# Side-chain swaps in a nanobody against a nucleoside diphosphate kinase regulator

The target was the nucleoside diphosphate kinase regulator from Sphingomonadales.

Target sequence: MPSATQKAATRKPVIHISESDYDRIADLALRMERNSPDLAQQVLSEIDRARVHPDAKLPGNVVRIGSEVEFLDESSDTRRRVRLVMPFKADIAAGRISVMTSVGAGLIGLSEGQEINWPCPDGRPRVLRILAVVQSPEDEAAA

Starting nanobody, numbered sequentially: QVQLVESGGGLVQPGRSLRLSCAASGYDFDLYDMAWYRQAPGKQRELVASISVRGSTSYADSVKGRFTISRDNGKNTVYLQMNSLKPEDTAVYYCNVLGSNYWGQGTQVTVSS

Predicted complex (target, then binder):
Amino acid sequence: MPSATQKAATRKPVIHISESDYDRIADLALRMERNSPDLAQQVLSEIDRARVHPDAKLPGNVVRIGSEVEFLDESSDTRRRVRLVMPFKADIAAGRISVMTSVGAGLIGLSEGQEINWPCPDGRPRVLRILAVVQSPEDEAAA
Amino acid sequence: QVQLVESGGGLVQPGRSLRLSCAASGYDFDLYDMAWYRQAPGKQRELVASISVRGSTSYADSVKGRFTISRDNGKNTVYLQMNSLKPEDTAVYYCNVLGSNYWGQGTQVTVSS
Repeated sequence: MPSATQKAATRKPVIHISESDYDRIADLALRMERNSPDLAQQVLSEIDRARVHPDAKLPGNVVRIGSEVEFLDESSDTRRRVRLVMPFKADIAAGRISVMTSVGAGLIGLSEGQEINWPCPDGRPRVLRILAVVQSPEDEAAA
Repeated sequence: QVQLVESGGGLVQPGRSLRLSCAASGYDFDLYDMAWYRQAPGKQRELVASISVRGSTSYADSVKGRFTISRDNGKNTVYLQMNSLKPEDTAVYYCNVLGSNYWGQGTQVTVSS
């Protein structure tokens, strides 16, 4: 009974995305399809299931391009802080993660307090929980 | 600062195996997909294999069934197991943070009788 239900709801939380982020991410995925076809398909699949909002209507606690995100990796009890950016602004040493990475794509559209299952390479469950989302439009210009 | 250091290359006979390692530092390794590329003399660098943070893998057609990419997030290391090596696999092999300009120095693999 419990194993048969598999908690499918915990795997695919409802996500929210602005119209502009949807357009930018879709364009990026199409441009990268030649070099990273599996990632491009993952990204397109994620945004196709998202609820799209006008930019002004997107809730402020939702991860968007430009957001600084603090999350807890519950498997290691480690807090992580990243800023989600467009690929050309990426700087992995400074914690600026491109939206066109599997983790960056997985964060887009989540809200504070949400969790996602992010399996380890060996198949063990790994839960990431969003602790804080800080919107900072000026950080996009600083890159 | 980001460092990627490849090792495990060498000279081997056709049909033999090698295991490459890439030690990563200076960033949150377990947040990024990783890849192996190779470049033979006179040719463009080509993607050989990639592995996501979740362990999903992808391979070039020329190496499917012979090469296996893996990662150990506890050791910040990505591996490439190369079986049934052919002379056509001769190249410098590079570790890469997938989708980025962060590259290792490369390790030479030479397959010849």

All structures and outcomes were computed rather than measured, with each variant judged by a score of its predicted interface.

## CDR3 and the CDR1 contact with target I92

S100→E, in binder CDR3, was far inferior to the starting design by the score. The serine had no stable contact with the target, yet the glutamate variant could not be placed reliably. No lost side-chain contact explained this, although the added charge or bulk may have been poorly tolerated.

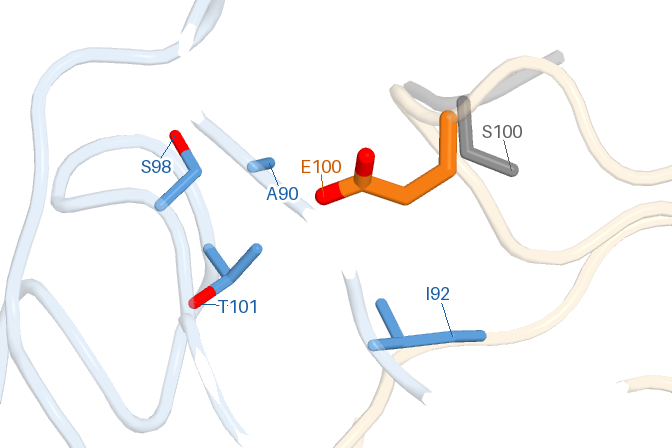
S100→E laid onto the starting pose near target A90, I92, S98 and T101, with the old side chain gray, the new one orange and target residues blue. Dashes in these pictures mark polar contacts in a single prediction; the description keeps to bonds found in a majority of the models.

In CDR1, Y32→L scored as inferior to the starting design. The tyrosine had packed against target I92 and I97, whereas leucine reached only I92. Binder V2 also lost target A93, and new contacts from binder D33 and L47 did not compensate. The aromatic ring probably spanned the two isoleucines better than the shorter leucine could.

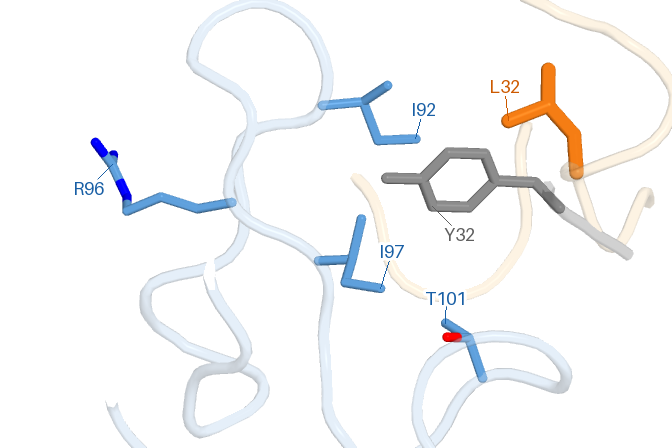
Y32→L beside target I92, R96, I97 and T101.

## CDR2 and the target segment from W118 to P121

The CDR2 swap G55→D was superior by the score, and this variant became the parent, the design on which further swaps were made. Glycine had only grazed target P121. Aspartate packed against it, while binder framework residue R71 lost its contact with the same proline. No salt bridge appeared, so the gain may have come from added packing or a less flexible loop.

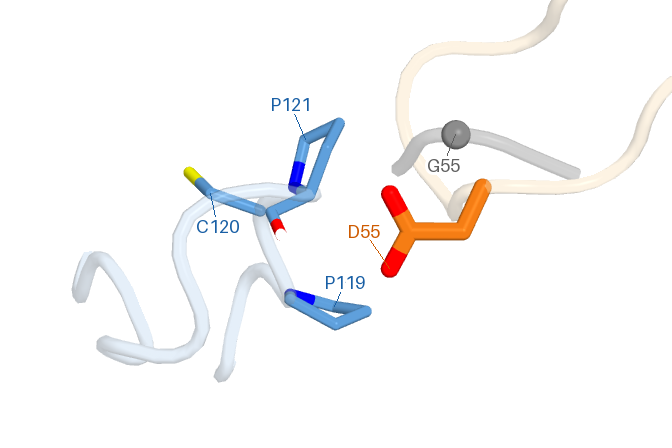
G55→D beside target P119, C120 and P121.

Y27→D + Y32→T + V53→I + D55→T, spanning CDR1 and CDR2, proved far inferior to the new parent and gave no dependable pose. In the parent, both tyrosines lay against target I92, binder V53 against target V103 and W118, and binder D55 against target P121. Replacing two rings with small polar groups plausibly undermined the hydrophobic packing, but the four effects could not be separated.

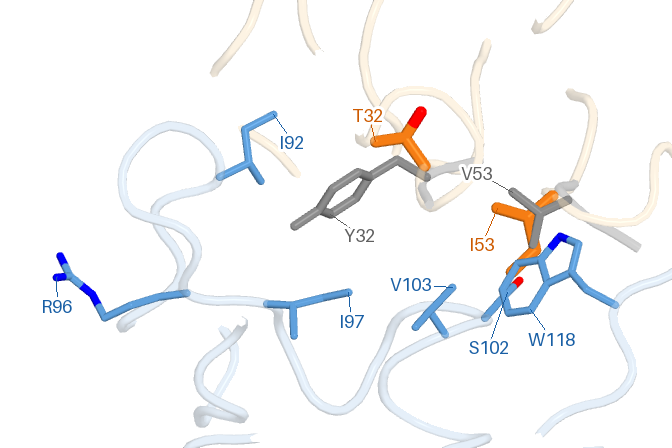
V53→I and Y32→T laid onto the parent's pose, with target I92, I97, V103 and W118.

By the score, R54→T + D55→N + S56→R was superior, and all three CDR2 swaps were carried forward. In the parent, R54 had only brushed target Q42 and P119, whereas the compact threonine packed against target W118 and C120. Binder N55 kept only a marginal contact with target P121, but R56 lay against that proline, where serine had made no steady contact. The loop appeared to fit this largely nonpolar segment more fully, although no single swap could be credited.

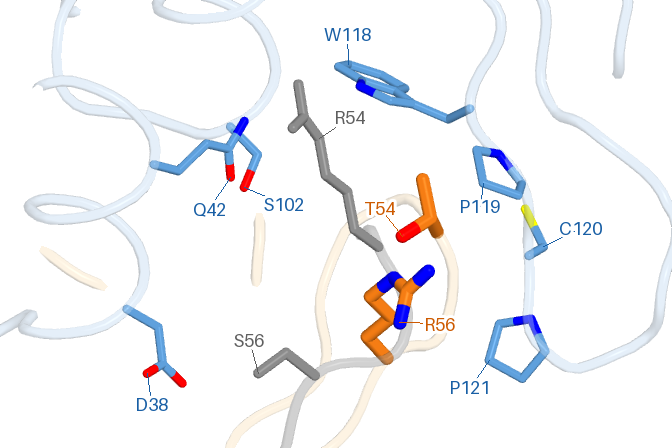
R54→T and S56→R near target W118, P119, C120 and P121.

Across all three CDRs, G26→D + Y32→I + T54→I + Y102→E produced a far inferior score. The complex could no longer be modelled with confidence. Binder G26 had skimmed target A93, binder Y32 and Y102 had both rested on target I92, and binder T54 had met target W118 and C120. Losing two rings and adding two carboxylates near a hydrophobic residue was a likely cause, and the effect of isoleucine at position 54 remained unresolved.

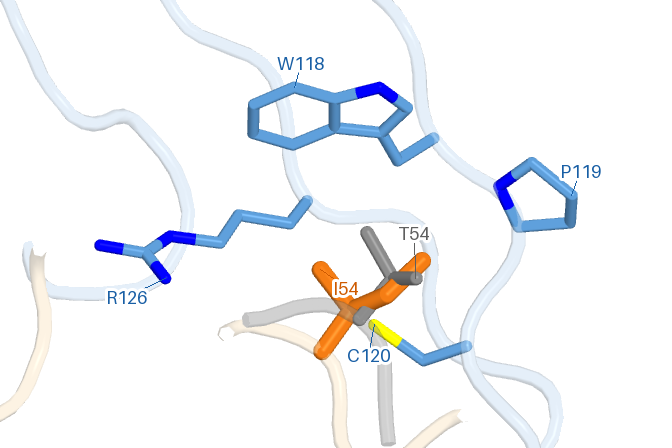
T54→I beside target W118, P119, C120 and R126.

## CDR1, CDR3 and the target surface from F71 to I92

G26→D + L31→K + Y32→I + S58→N was also far inferior to the parent, with no reliable placement on the target. Besides repeating two swaps of the preceding variant, it put a charge at binder position 31, where leucine had sat against target F71 and V103. Lysine probably suited that nonpolar patch poorly, though it was not tested alone. Binder S58, in CDR2, had made no lasting contact.

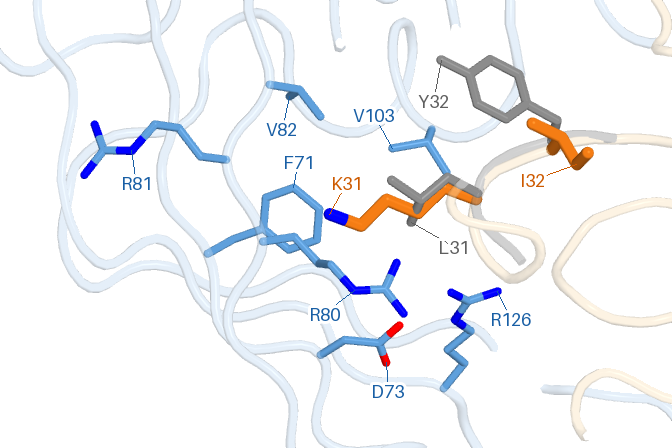
L31→K and Y32→I laid onto the parent's pose, with target F71, R80, V82 and V103.

S100→E, now made in the parent with the remodelled CDR2, was again far inferior by the score. As before, the serine had no steady partner and the variant had no trustworthy pose. The contacts offered no explanation, but the repeat showed that a position without contacts was not necessarily free to vary.

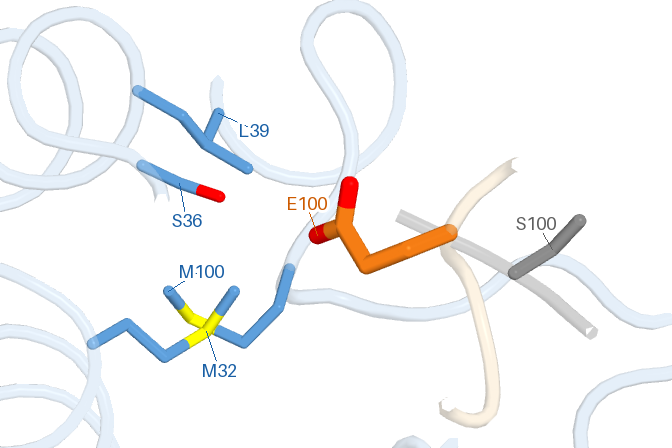
S100→E with target M32, S36, L39 and M100.

The score rated the CDR1 swap Y27→V as far inferior. Valine still touched target I92, as tyrosine had, but binder V2 lost target A93, while binder N55 gained packing against target P121. These modest changes did not fully account for so large a drop. The ring may have covered more surface or supported the binder's N-terminus.

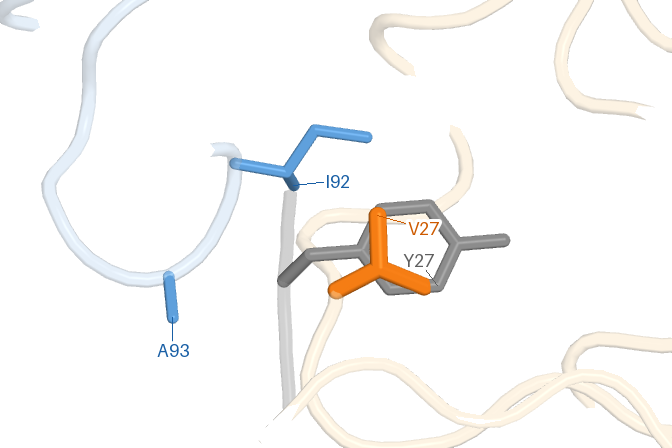
Y27→V beside target I92 and A93.

Further along CDR1, D30→W was far inferior to the parent. Aspartate had formed salt bridges with target R80 and R126 and a backbone hydrogen bond to the latter, despite lying near the like charge of target D73. Tryptophan traded these for packing against target D73, R126 and L128, and the pose shifted. Binder D28 gained a salt bridge to target R80, but binder V53 lost both target V103 and its backbone hydrogen bond to target R126. The indole was probably too bulky for this polar site.

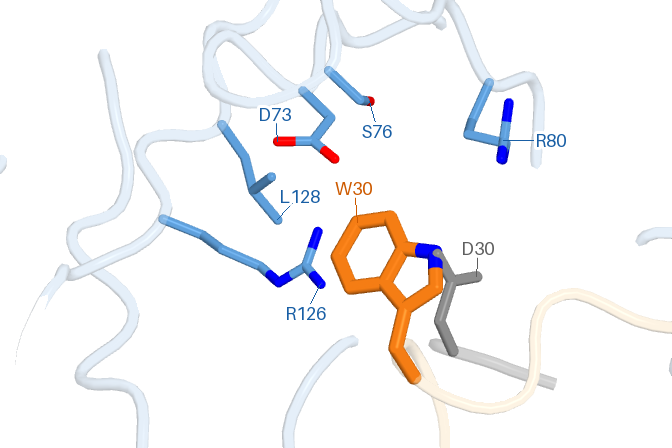
D30→W among target D73, S76, R80, R126 and L128.

On its own, L31→N gave a far inferior score and left the binder without a credible pose. Asparagine resembles leucine in size but is polar, so the result suggested that the contact with target F71 and V103 depended on a hydrophobic side chain.

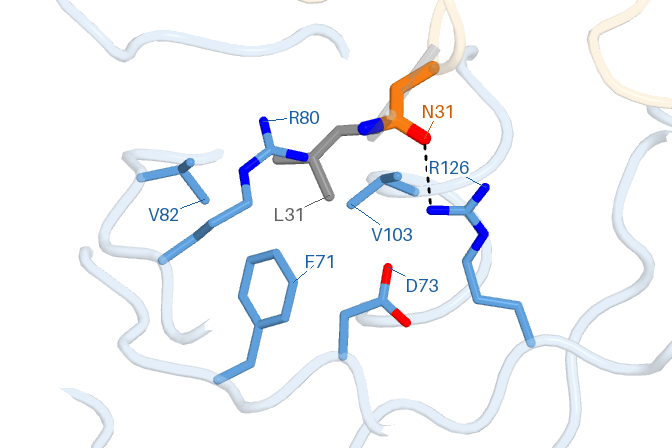
L31→N near target F71, V82 and V103.

Within CDR1, Y27→F + D28→N + L31→M + D33→E scored as far inferior, and no convincing complex emerged. In the parent, these binder positions had respectively packed against target I92, grazed target R80, packed against target F71 and V103, and hydrogen-bonded to target S102. Each swap was chemically conservative, which hinted that the loop relied on precise shape or charge, though the responsible change was not isolated.

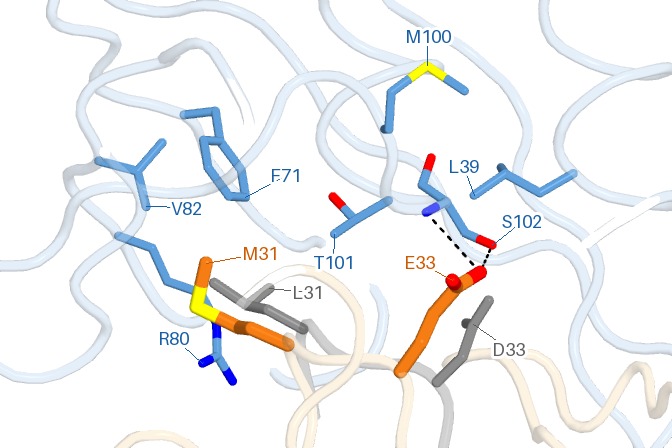
L31→M and D33→E with target F71, R80, T101 and S102.

L31→I + Y32→L + V53→T + N55→E was likewise far inferior by the score. In a shifted pose, binder I31 lay against target R80 instead of F71 and V103, and binder L32 again failed to reach target I97. The more polar T53 only skimmed target S102 and W118, without valine's packing or backbone hydrogen bond. Binder E55 met target P121, but binder R56 lost that contact, and binder D30 lost its salt bridge to target R126. Looser packing at several hydrophobic sites probably outweighed the new contacts.

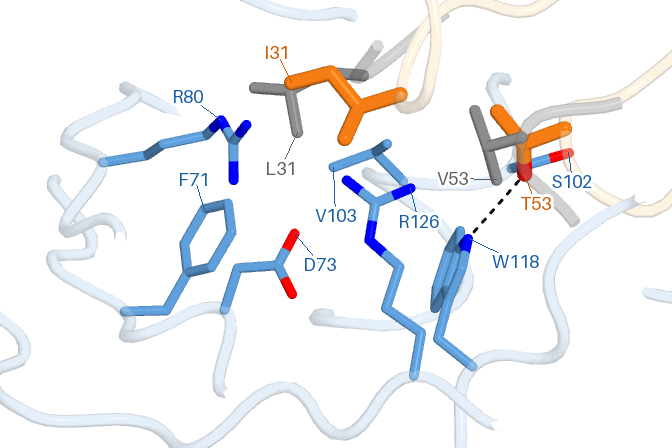
L31→I and V53→T near target F71, R80, V103 and W118.

## Target R80 and R126 and the surrounding binder loops

D30→S + T57→A + L98→K + G99→Y was superior by the score and became the parent, with all four swaps retained. Binder S30 gave up both salt bridges, but it hydrogen-bonded to target R80, kept the backbone bond to target R126 and removed the like charge near target D73. Binder D28 took over the salt bridge with target R80. In CDR3, Y99 packed against target S36, L39 and T101, where glycine had made no steady contact. Binder positions 57 and 98 had no stable partners before or after. Relief of repulsion and the new aromatic contact were both plausible contributors, but neither was tested alone.

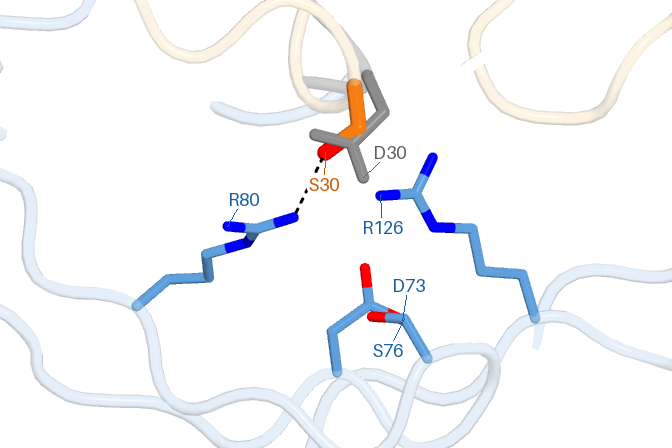
D30→S beside target D73, S76, R80 and R126.

Against this parent, N55→G in CDR2 was far inferior by the score. Asparagine had only lightly touched target P121, and glycine made no steady contact. Two neighboring hydrogen bonds also disappeared, one from the backbone of binder V53 to target R126 and one from binder R56 to the backbone of target P119. Glycine may have loosened the loop, consistent with the earlier gain from G55→D.

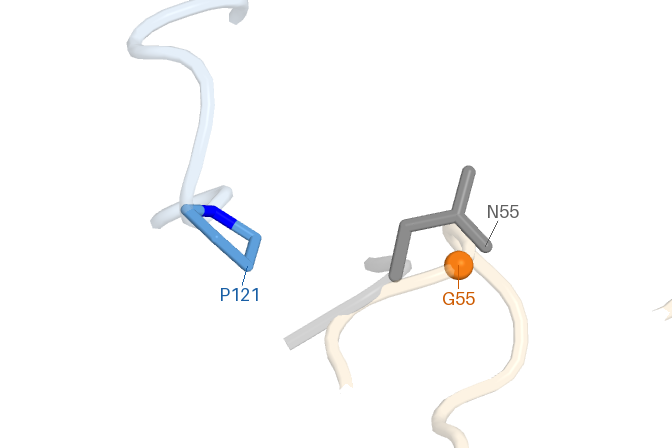
N55→G beside target P121.

## The whole interface

The best design carried D30→S + R54→T + G55→N + S56→R + T57→A + L98→K + G99→Y. It was far superior to the start by the score, and its interface was predicted with confidence.

Final sequence: QVQLVESGGGLVQPGRSLRLSCAASGYDFSLYDMAWYRQAPGKQRELVASISVTNRASYADSVKGRFTISRDNGKNTVYLQMNSLKPEDTAVYYCNVKYSNYWGQGTQVTVSS

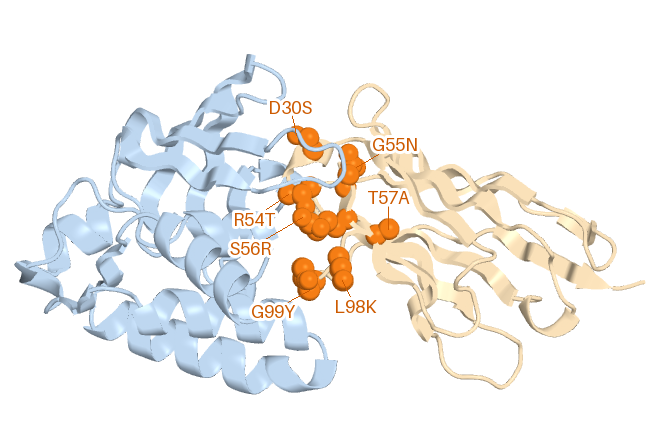
The final complex, with the target pale blue, the binder pale orange and side chains that differ from the start shown as orange spheres.

The predictions favored a hydrophobic cluster of binder V2, Y27, Y32, V97 and Y102 around target I92, with tyrosine preferred over the aliphatic replacements at positions 27 and 32. They also favored a nonpolar L31 against target F71. The best design kept binder V53 against target V103 and W118, and binder D33 hydrogen-bonded to target S102.

In CDR2, the favored combination placed a compact T54 against target W118 and C120, asparagine rather than glycine at position 55, and a long R56 along target P119 and P121. A small, neutral S30 and an acidic D28 facing target R80 were favored together with an aromatic Y99 near target L39.

The predictions disfavored smaller side chains at binder positions 27 and 32, a bulky tryptophan at 30, a polar residue at 31, glycine at 55 and glutamate at 100.